Student: The target is a heavy-metal-associated domain-containing protein from Cytobacillus.

Target sequence: MSETTLHIKGMTCEKCVEAIENSLLAINGVERALVDLNEETAVVQYDQNQVKEQQLKDAVQNTGYQLGQ

Starting nanobody, numbered sequentially along the chain: QVQLVESGGGLVQAGGTLKLSCAASGSIEDFHRMAWYRQAPGKQRELVASIYKLGSTSYADSVKGRFTISKDNAENTLYLRMNSLKPEDTAVYYCKALDQEDKLYEDYWGQGTQVTVSS

Co-folded model of the target and the binder:
């Protein structure tokens, strides 16, 4: 089980949080996804044998938000 | 510590309806998120539906339009109403709750209830 923190630009509302969490949690092997609106982060816990970090990044970008550094 | 107990599973013919319940031993009102997962034999556990503290919901594509997640804070119970059931819905269904307090979080899982849909 691995954990990564994604930085997400432009999160301004509670609906953004839910959209991003739902997109990440839909990936089989993602155990937990918690978005913090104030810190503009998503902390993701996932099984690295099932999920690669690029899949997490793609899921966030498919919601329409840009990743930061 | 909160305990979650699922009920309402069983054997049903395709096209049928079931309503699953997940009874919590404590208050569910402050949970960040509650969800239903399912696991068929030999397959990975997958997210079916989720409901947020304030009531917004999300569904897996495979169940949209057929399943409805809901909760009753006064009864401390999460529900999953399943309509138009298909054999591919056959699985053990698990209730999950995520309790978040600041930067601390706890996952609670039920033990599961079997749903079997015959053709």
């Amino acid at each position: 089980m691995s954990e990564t923190t994604l930085h997400i630009k432009g999160m301004t509302c509670e609906k953004c949080v839910e959209a991003i969490e739902n997109s990440l949690l839909a990936i089989n092997g993602v155990e937990r996804a918690l978005v913090d609106l104030n810190e503009e982060t998503a902390v993701v816990q996932y099984d690295q044998n099932q999920v690669k970090e690029q899949q997490l990044k793609d899921a966030v970008q498919n919601t329409g938000y840009q990743l930061g550094q | 510590q909160v305990q979650l107990v699922e009920s309402g599973g069983g054997l049903v013919q395709a096209g049928g309806t079931l309503k699953l319940s997940c009874a919590a031993s404590g208050s569910i009102e402050d949970f960040h998120r509650m969800a239903w997962y399912r696991q068929a034999p030999g397959k990975q556990r997958e997210l079916v539906a989720s409901i947020y503290k304030l009531g917004s919901t999300s569904y897996a594509d495979s169940v949209k339009g057929r399943f409805t997640i809901s909760k009753d804070n006064a009864e401390n119970t999460l529900y999953l109403r399943m309509n138009s059931l298909k054999p591919e819905d056959t699985a053990v269904y698990y209730c999950k709750a995520l309790d978040q307090e600041d930067k601390l979080y706890e996952d609670y899982w039920g033990q599961g209830t079997q749903v079997t849909v015959s053709s």

Tutor: All structures and binding outcomes here are computed predictions, not measurements.

Student: What does S58Y do in the binder's CDR2?

Tutor: The variant ranks higher and becomes the parent. Ser58 packs against Asn22 on a target helix, and tyrosine keeps that contact, while the binder's Tyr52 stops packing against the target's Glu21. The larger side chain may cover the helix surface better, though it gains no new partner.

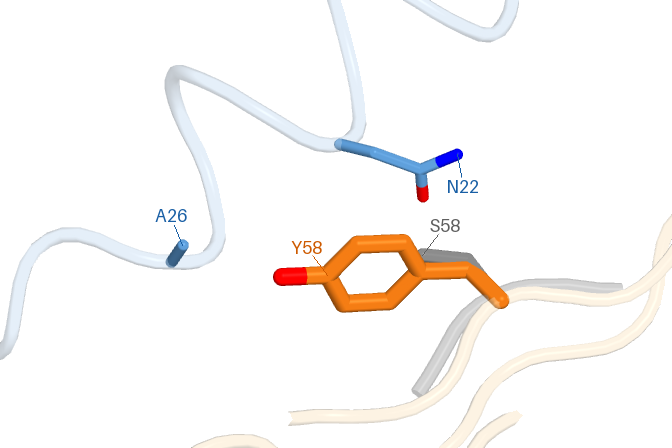
S58Y beside target Asn22 and Ala26, with the old side chain gray, the new one orange and target residues blue. Here and below, any dashes link polar atoms that lie close in one sampled model; the text goes by what most predictions agree on, which may be fewer bonds.

Student: What about Y58S with L98I and K103R in CDR3?

Tutor: That ranks far lower, with no reliable binding pose. In the parent, Tyr58 rests on the target's Asn22, Leu98 on its Leu34, and Lys103 forms salt bridges with its Asp36 and Glu39. Restoring serine undoes the earlier gain, but the replacements' separate effects are unknown.

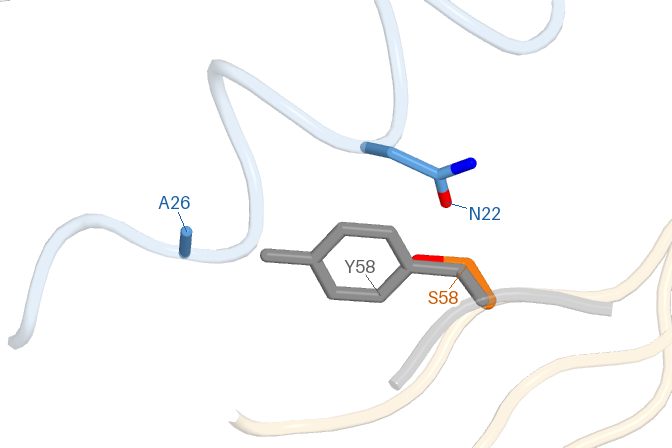
Y58S near target Asn22 and Ala26.

Student: And R33Y in CDR1, together with Y52E and S56F in CDR2?

Tutor: This variant also falls far below the parent, and its placement is uncertain. Arg33 lay against target Leu25, Tyr52 packed on Glu18 and hydrogen-bonded to Glu21, and Ser56 hydrogen-bonded to Glu18. Glutamate at 52 could be repelled by those acidic residues, and phenylalanine lacks serine's hydroxyl, but neither is tested alone.

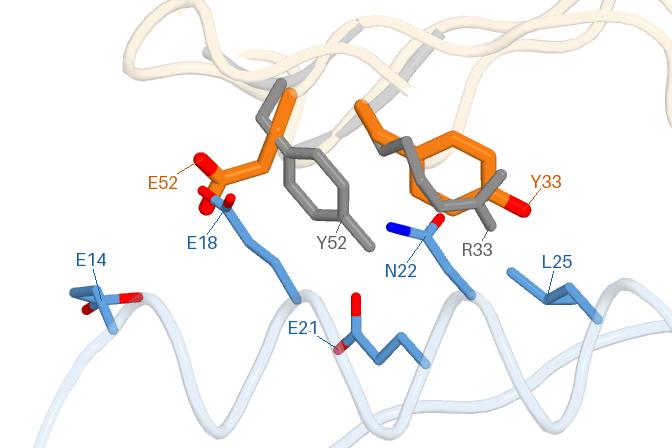
Y52E and R33Y laid onto the parent's pose, near target Glu18, Glu21, Asn22 and Leu25.

Student: How do S56V, L98E and Y105W fare?

Tutor: They rank far lower, without a dependable pose. Valine cannot make Ser56's hydrogen bond to target Glu18, and glutamate puts a charge where Leu98 met the hydrophobic Leu34. Tryptophan reshapes CDR3's Tyr105, which packed on the target's Arg32 and Leu34 and hydrogen-bonded to Gln45. Any of these could contribute.

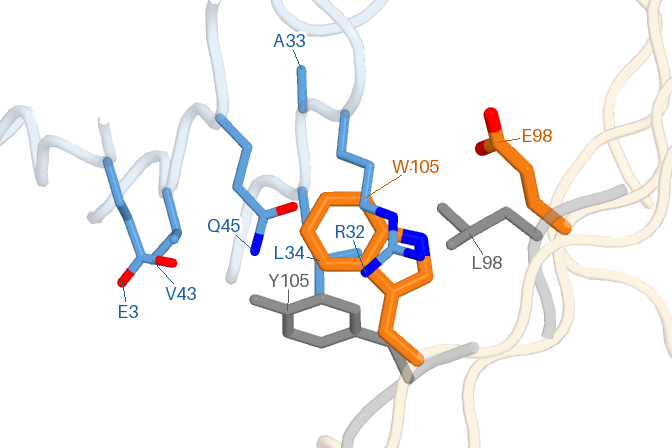
Y105W and L98E near target Arg32, Leu34 and Gln45.

Student: What happens with S56T alone?

Tutor: It ranks lower, and the pose becomes unclear. Threonine still has a hydroxyl to offer the target's Glu18, so that group alone seems insufficient. Its extra methyl may crowd the site or turn the hydroxyl away.

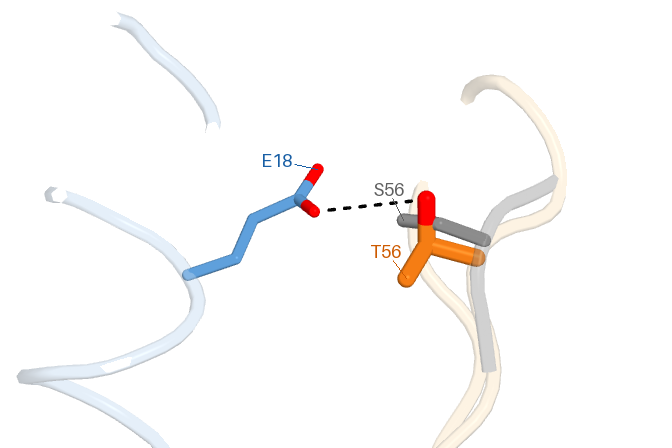
S56T beside target Glu18.

Student: And Y105L by itself?

Tutor: The ranking drops, with no convincing pose. Leucine is hydrophobic, but it has neither the flat ring that lay against target Arg32 and Leu34 nor the hydroxyl to reach Gln45. These strand residues seem to suit tyrosine's combination of the two.

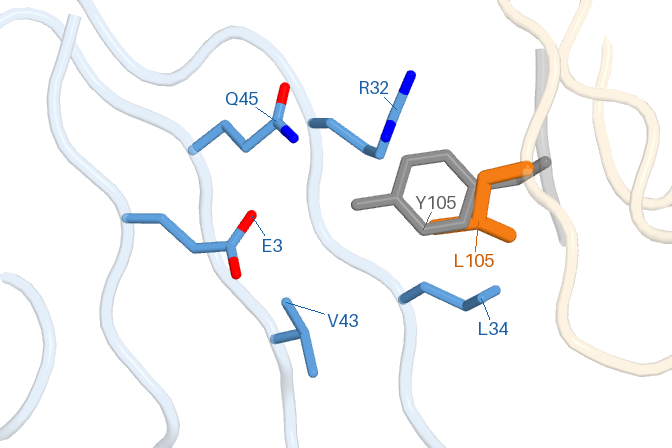
Y105L near target Arg32, Leu34 and Gln45.

Student: What does D107Y do, further along CDR3?

Tutor: It ranks far lower, and no pose is trustworthy. Asp107 formed a salt bridge with the target's Arg32, which neutral, bulky tyrosine cannot reproduce. That pairing probably helps hold CDR3 against the strand.

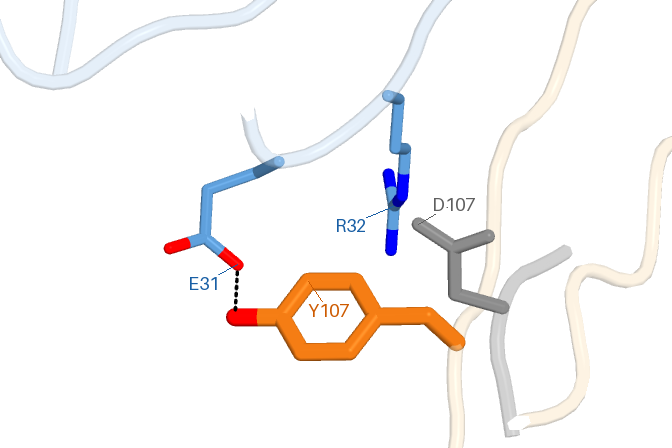
D107Y near target Glu31 and Arg32.

Student: How does Y58R compare with the parent?

Tutor: It ranks far below it, with no settled pose. Tyr58 packed against the target's Asn22, near the nonpolar Leu25 and Ala26. A long, charged side chain plausibly fits this uncharged patch poorly, even though the helix is acidic elsewhere.

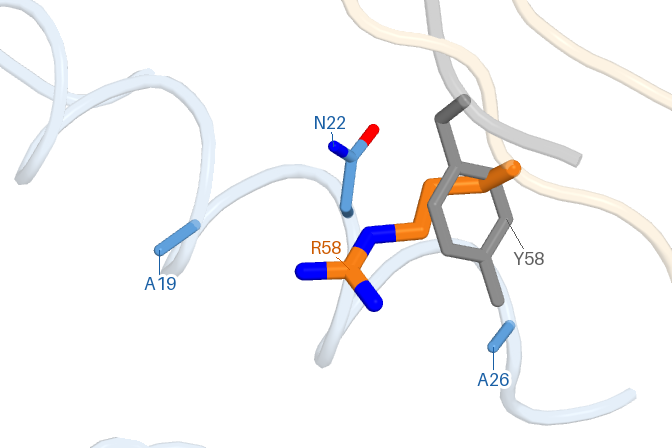
Y58R near target Ala19, Asn22 and Ala26.

Student: Suppose Y52T, Y58R and D107Y come together?

Tutor: The variant ranks far lower and cannot be placed reliably. Y58R and D107Y each did that alone, so we learn little about exchanging Tyr52, with its contacts to target Glu18 and Glu21, for threonine.

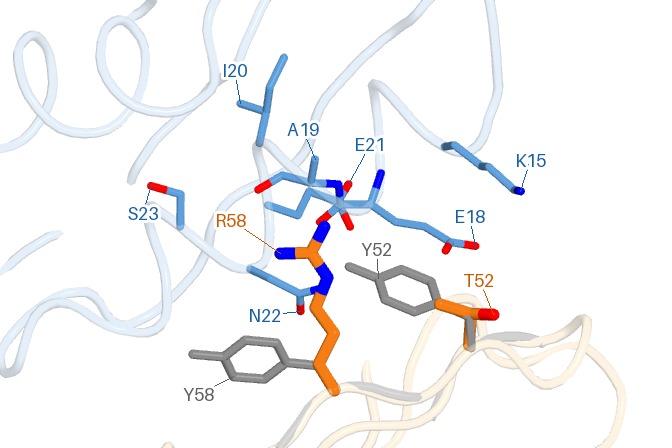
Y58R and Y52T laid onto the parent's pose, near target Glu18, Glu21 and Asn22.

Student: What about H32E in CDR1?

Tutor: It ranks lower, with its pose in doubt. His32 packed against the target's Glu21 and hydrogen-bonded to it. Glutamate would set one negative charge beside another, probably trading that bond for repulsion.

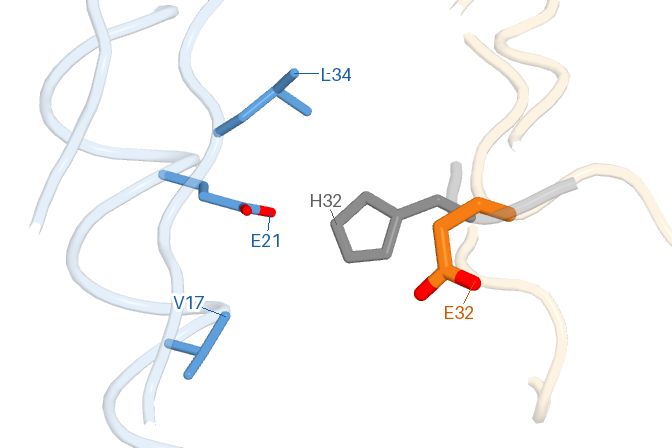
H32E near target Val17, Glu21 and Leu34.

Student: And Y58T, Y105F and D107Y?

Tutor: Far lower, again without a credible pose. Threonine offers target Asn22 less surface than Tyr58 did, phenylalanine lacks the hydroxyl for Gln45, and Asp107's salt bridge to Arg32 is no longer possible. D107Y alone is enough for such a drop, so the others cannot be judged.

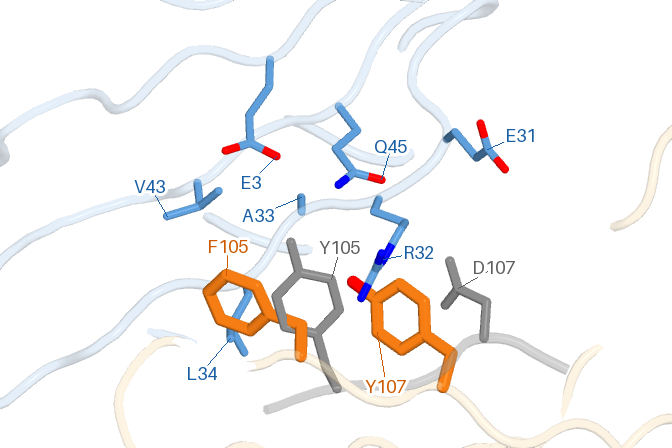
Y105F and D107Y near target Arg32, Leu34 and Gln45.

Student: Where do Y52Q, Y58K and L98K land?

Tutor: They rank far lower, and the docking is unresolved. Glutamine replaces the ring beside target Glu18 and Glu21, while the lysines bring charge to sites that packed on Asn22 and Leu34. Lys58 may share arginine's difficulty there, though this variant cannot isolate it.

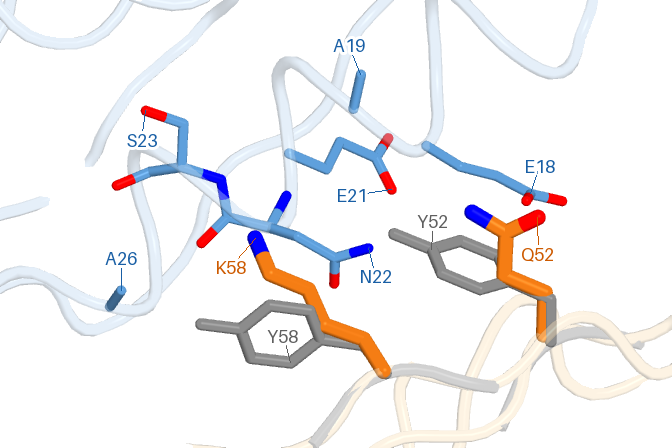
Y52Q and Y58K laid onto the parent's pose, near target Glu18, Glu21, Asn22 and Ala26.

Student: What does Q100L do in CDR3?

Tutor: It ranks higher, so the new parent carries Tyr58 and Leu100. Gln100 packed against the target's Leu34, whereas leucine only grazes it. A nonpolar neighbor should suit Leu34, but the contacts themselves do not explain the gain.

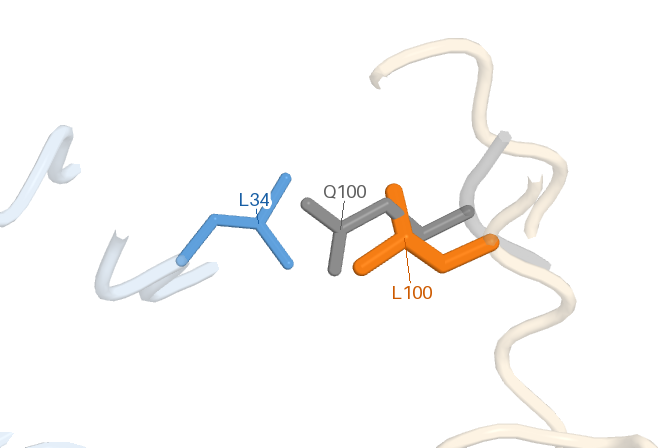
Q100L beside target Leu34.

Student: What about Y52A, Y58L and K103R together?

Tutor: This variant ranks far higher and takes over as the parent. Ala52 still packs on target Glu18 but gives up tyrosine's hydrogen bond to Glu21. Leu58 reaches beyond Asn22 to Leu25 and Ala26, a natural match for a hydrophobic side chain. Arg103 packs against Glu39 and keeps that salt bridge, while the one to Asp36 goes.

Student: Does anything else shift?

Tutor: The binder's Lys53 gains a backbone hydrogen bond to target Glu18, and its Leu54 now packs on Glu14 and Lys15. In the framework, Gln44 loses its packing on target Asn28 and its hydrogen bond to Gln50, and Leu47 leaves Leu25. A smaller residue at 52 may let CDR2 settle closer to the helix, but no single replacement can take the credit.

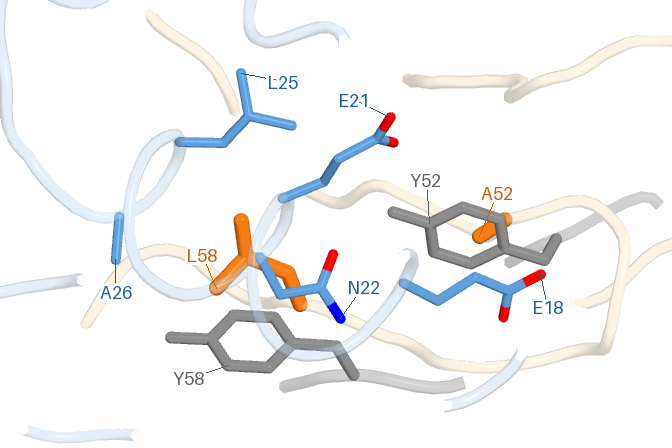
Y58L and Y52A near target Glu18, Glu21, Asn22, Leu25 and Ala26.

Student: How do S56A, T57N and D107E fare on this parent?

Tutor: They rank far lower, leaving no reliable pose. Ser56 engaged target Glu18 through packing and both side-chain and backbone hydrogen bonds, and alanine removes its hydroxyl. Thr57 made a backbone hydrogen bond to Asn22. Glu107 keeps the charge that paired with Arg32 but lengthens the reach. These look like mild changes, yet together they are poorly tolerated.

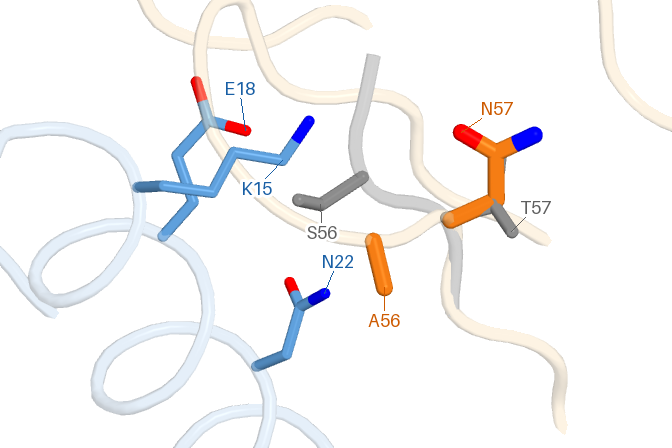
S56A and T57N laid onto the parent's pose, near target Lys15, Glu18 and Asn22.

Student: And R33N, L54F and R103L?

Tutor: That combination ranks far lower too, with no clear pose. Arg33 formed a salt bridge with target Glu21, hydrogen-bonded to Asn22 and packed on Leu25, while Arg103 paired with Glu39. Both positive charges go, and phenylalanine adds bulk where Leu54 fitted against Glu14, Lys15 and Glu18. Losing the salt bridges is a plausible cause, though an unproven one.

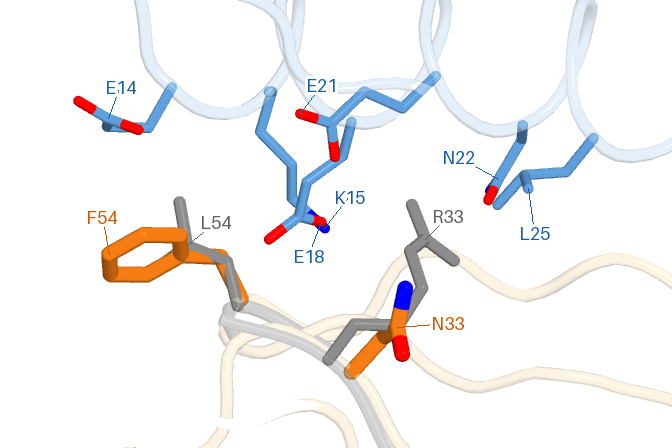
L54F and R33N near target Glu14, Lys15, Glu18, Glu21, Asn22 and Leu25.

Student: What happens with L98V?

Tutor: It ranks lower. Leu98 lightly brushed the target's Arg32 and Leu34, and the shorter valine only brushes Leu34. Elsewhere, the binder's Gln44 hydrogen-bonds to target Gln50, and its Lys96 bonds to the backbone of Glu31 and escapes the like charge of Arg32. Those changes look favorable, so the contacts leave the drop largely unexplained.

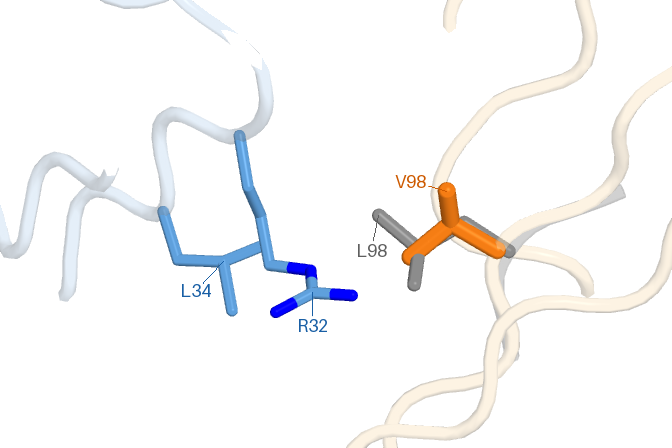
L98V near target Arg32 and Leu34.

Student: And L104R in CDR3?

Tutor: The ranking is about the same, and the parent keeps Leu104. Neither leucine nor arginine makes lasting contact with the target, so the added charge apparently has nothing to pair with.

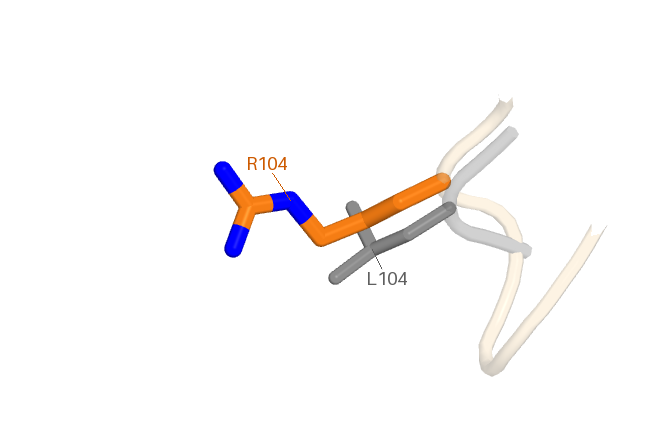
L104R, with no target residue close enough to be drawn.

Student: What does A52R do?

Tutor: It ranks lower. Arginine keeps the packing on target Glu18 and adds a salt bridge to Glu21, while the binder's Gln44 and Arg45 engage target Gln50 and Glu31. However, Lys53 loses its backbone hydrogen bond to Glu18, and Leu54 comes off Glu14 and Lys15. These are the contacts that appeared when alanine came in, which suggests that bulk at 52 holds CDR2 away from the helix and costs more than the salt bridge returns.

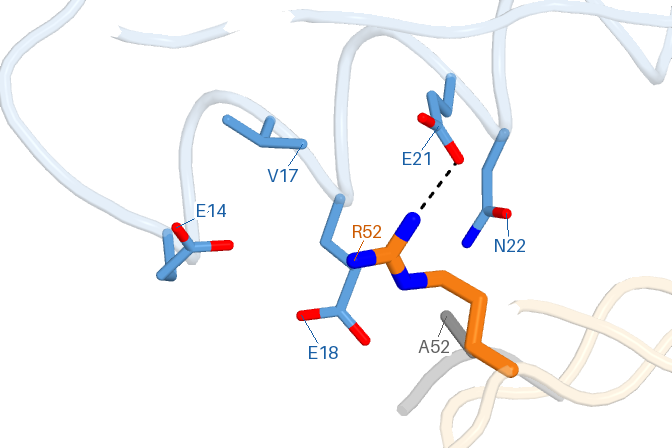
A52R near target Glu14, Glu18, Glu21 and Asn22.

Student: Which design ranks highest overall?

Tutor: The one carrying Y52A, S58L, Q100L and K103R relative to the start. It ranks far higher than the starting nanobody, and its predicted interface is moderately confident.

Final sequence: QVQLVESGGGLVQAGGTLKLSCAASGSIEDFHRMAWYRQAPGKQRELVASIAKLGSTLYADSVKGRFTISKDNAENTLYLRMNSLKPEDTAVYYCKALDLEDRLYEDYWGQGTQVTVSS

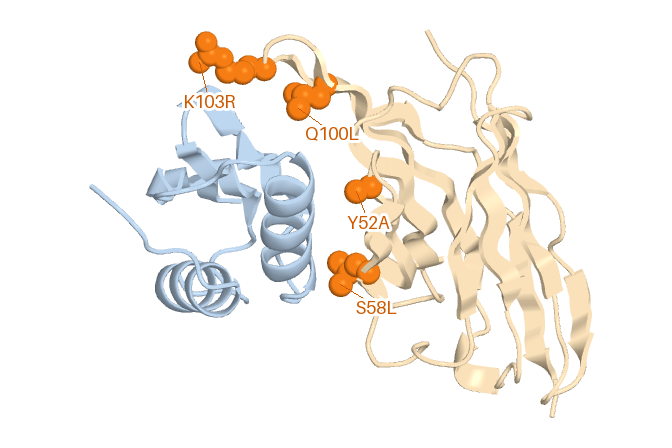
The whole final complex, with the target pale blue, the binder pale orange and the side chains that differ from the start as orange spheres.

Student: So what does this target want from a binder?

Tutor: Along the target helix from Glu14 to Ala26, the predictions favor a closely fitting CDR2. That means a small residue at binder position 52, leucine at 54 against Glu14 and Lys15, serine at 56 for Glu18, and hydrophobic leucine at 58 over Asn22, Leu25 and Ala26. From CDR1, His32 and Arg33 supply a hydrogen bond and a positive charge for Glu21.

On the target's strands, they favor Tyr105 against Arg32, Leu34 and Gln45, Asp107 paired with Arg32, and leucines at 98 and 100 near Leu34. A positive residue at 103 meets target Glu39. The evidence for keeping Arg33, Leu54 and a charge at 103 comes only from contacts and combined replacements.

The predictions disfavor an acid at binder position 32, arginine at 52 or 58, threonine at 56, valine at 98, leucine at 105 and tyrosine at 107. Although much of this target surface is acidic, extra positive charge does not by itself improve predicted binding, and a close fit to the helix appears to matter more.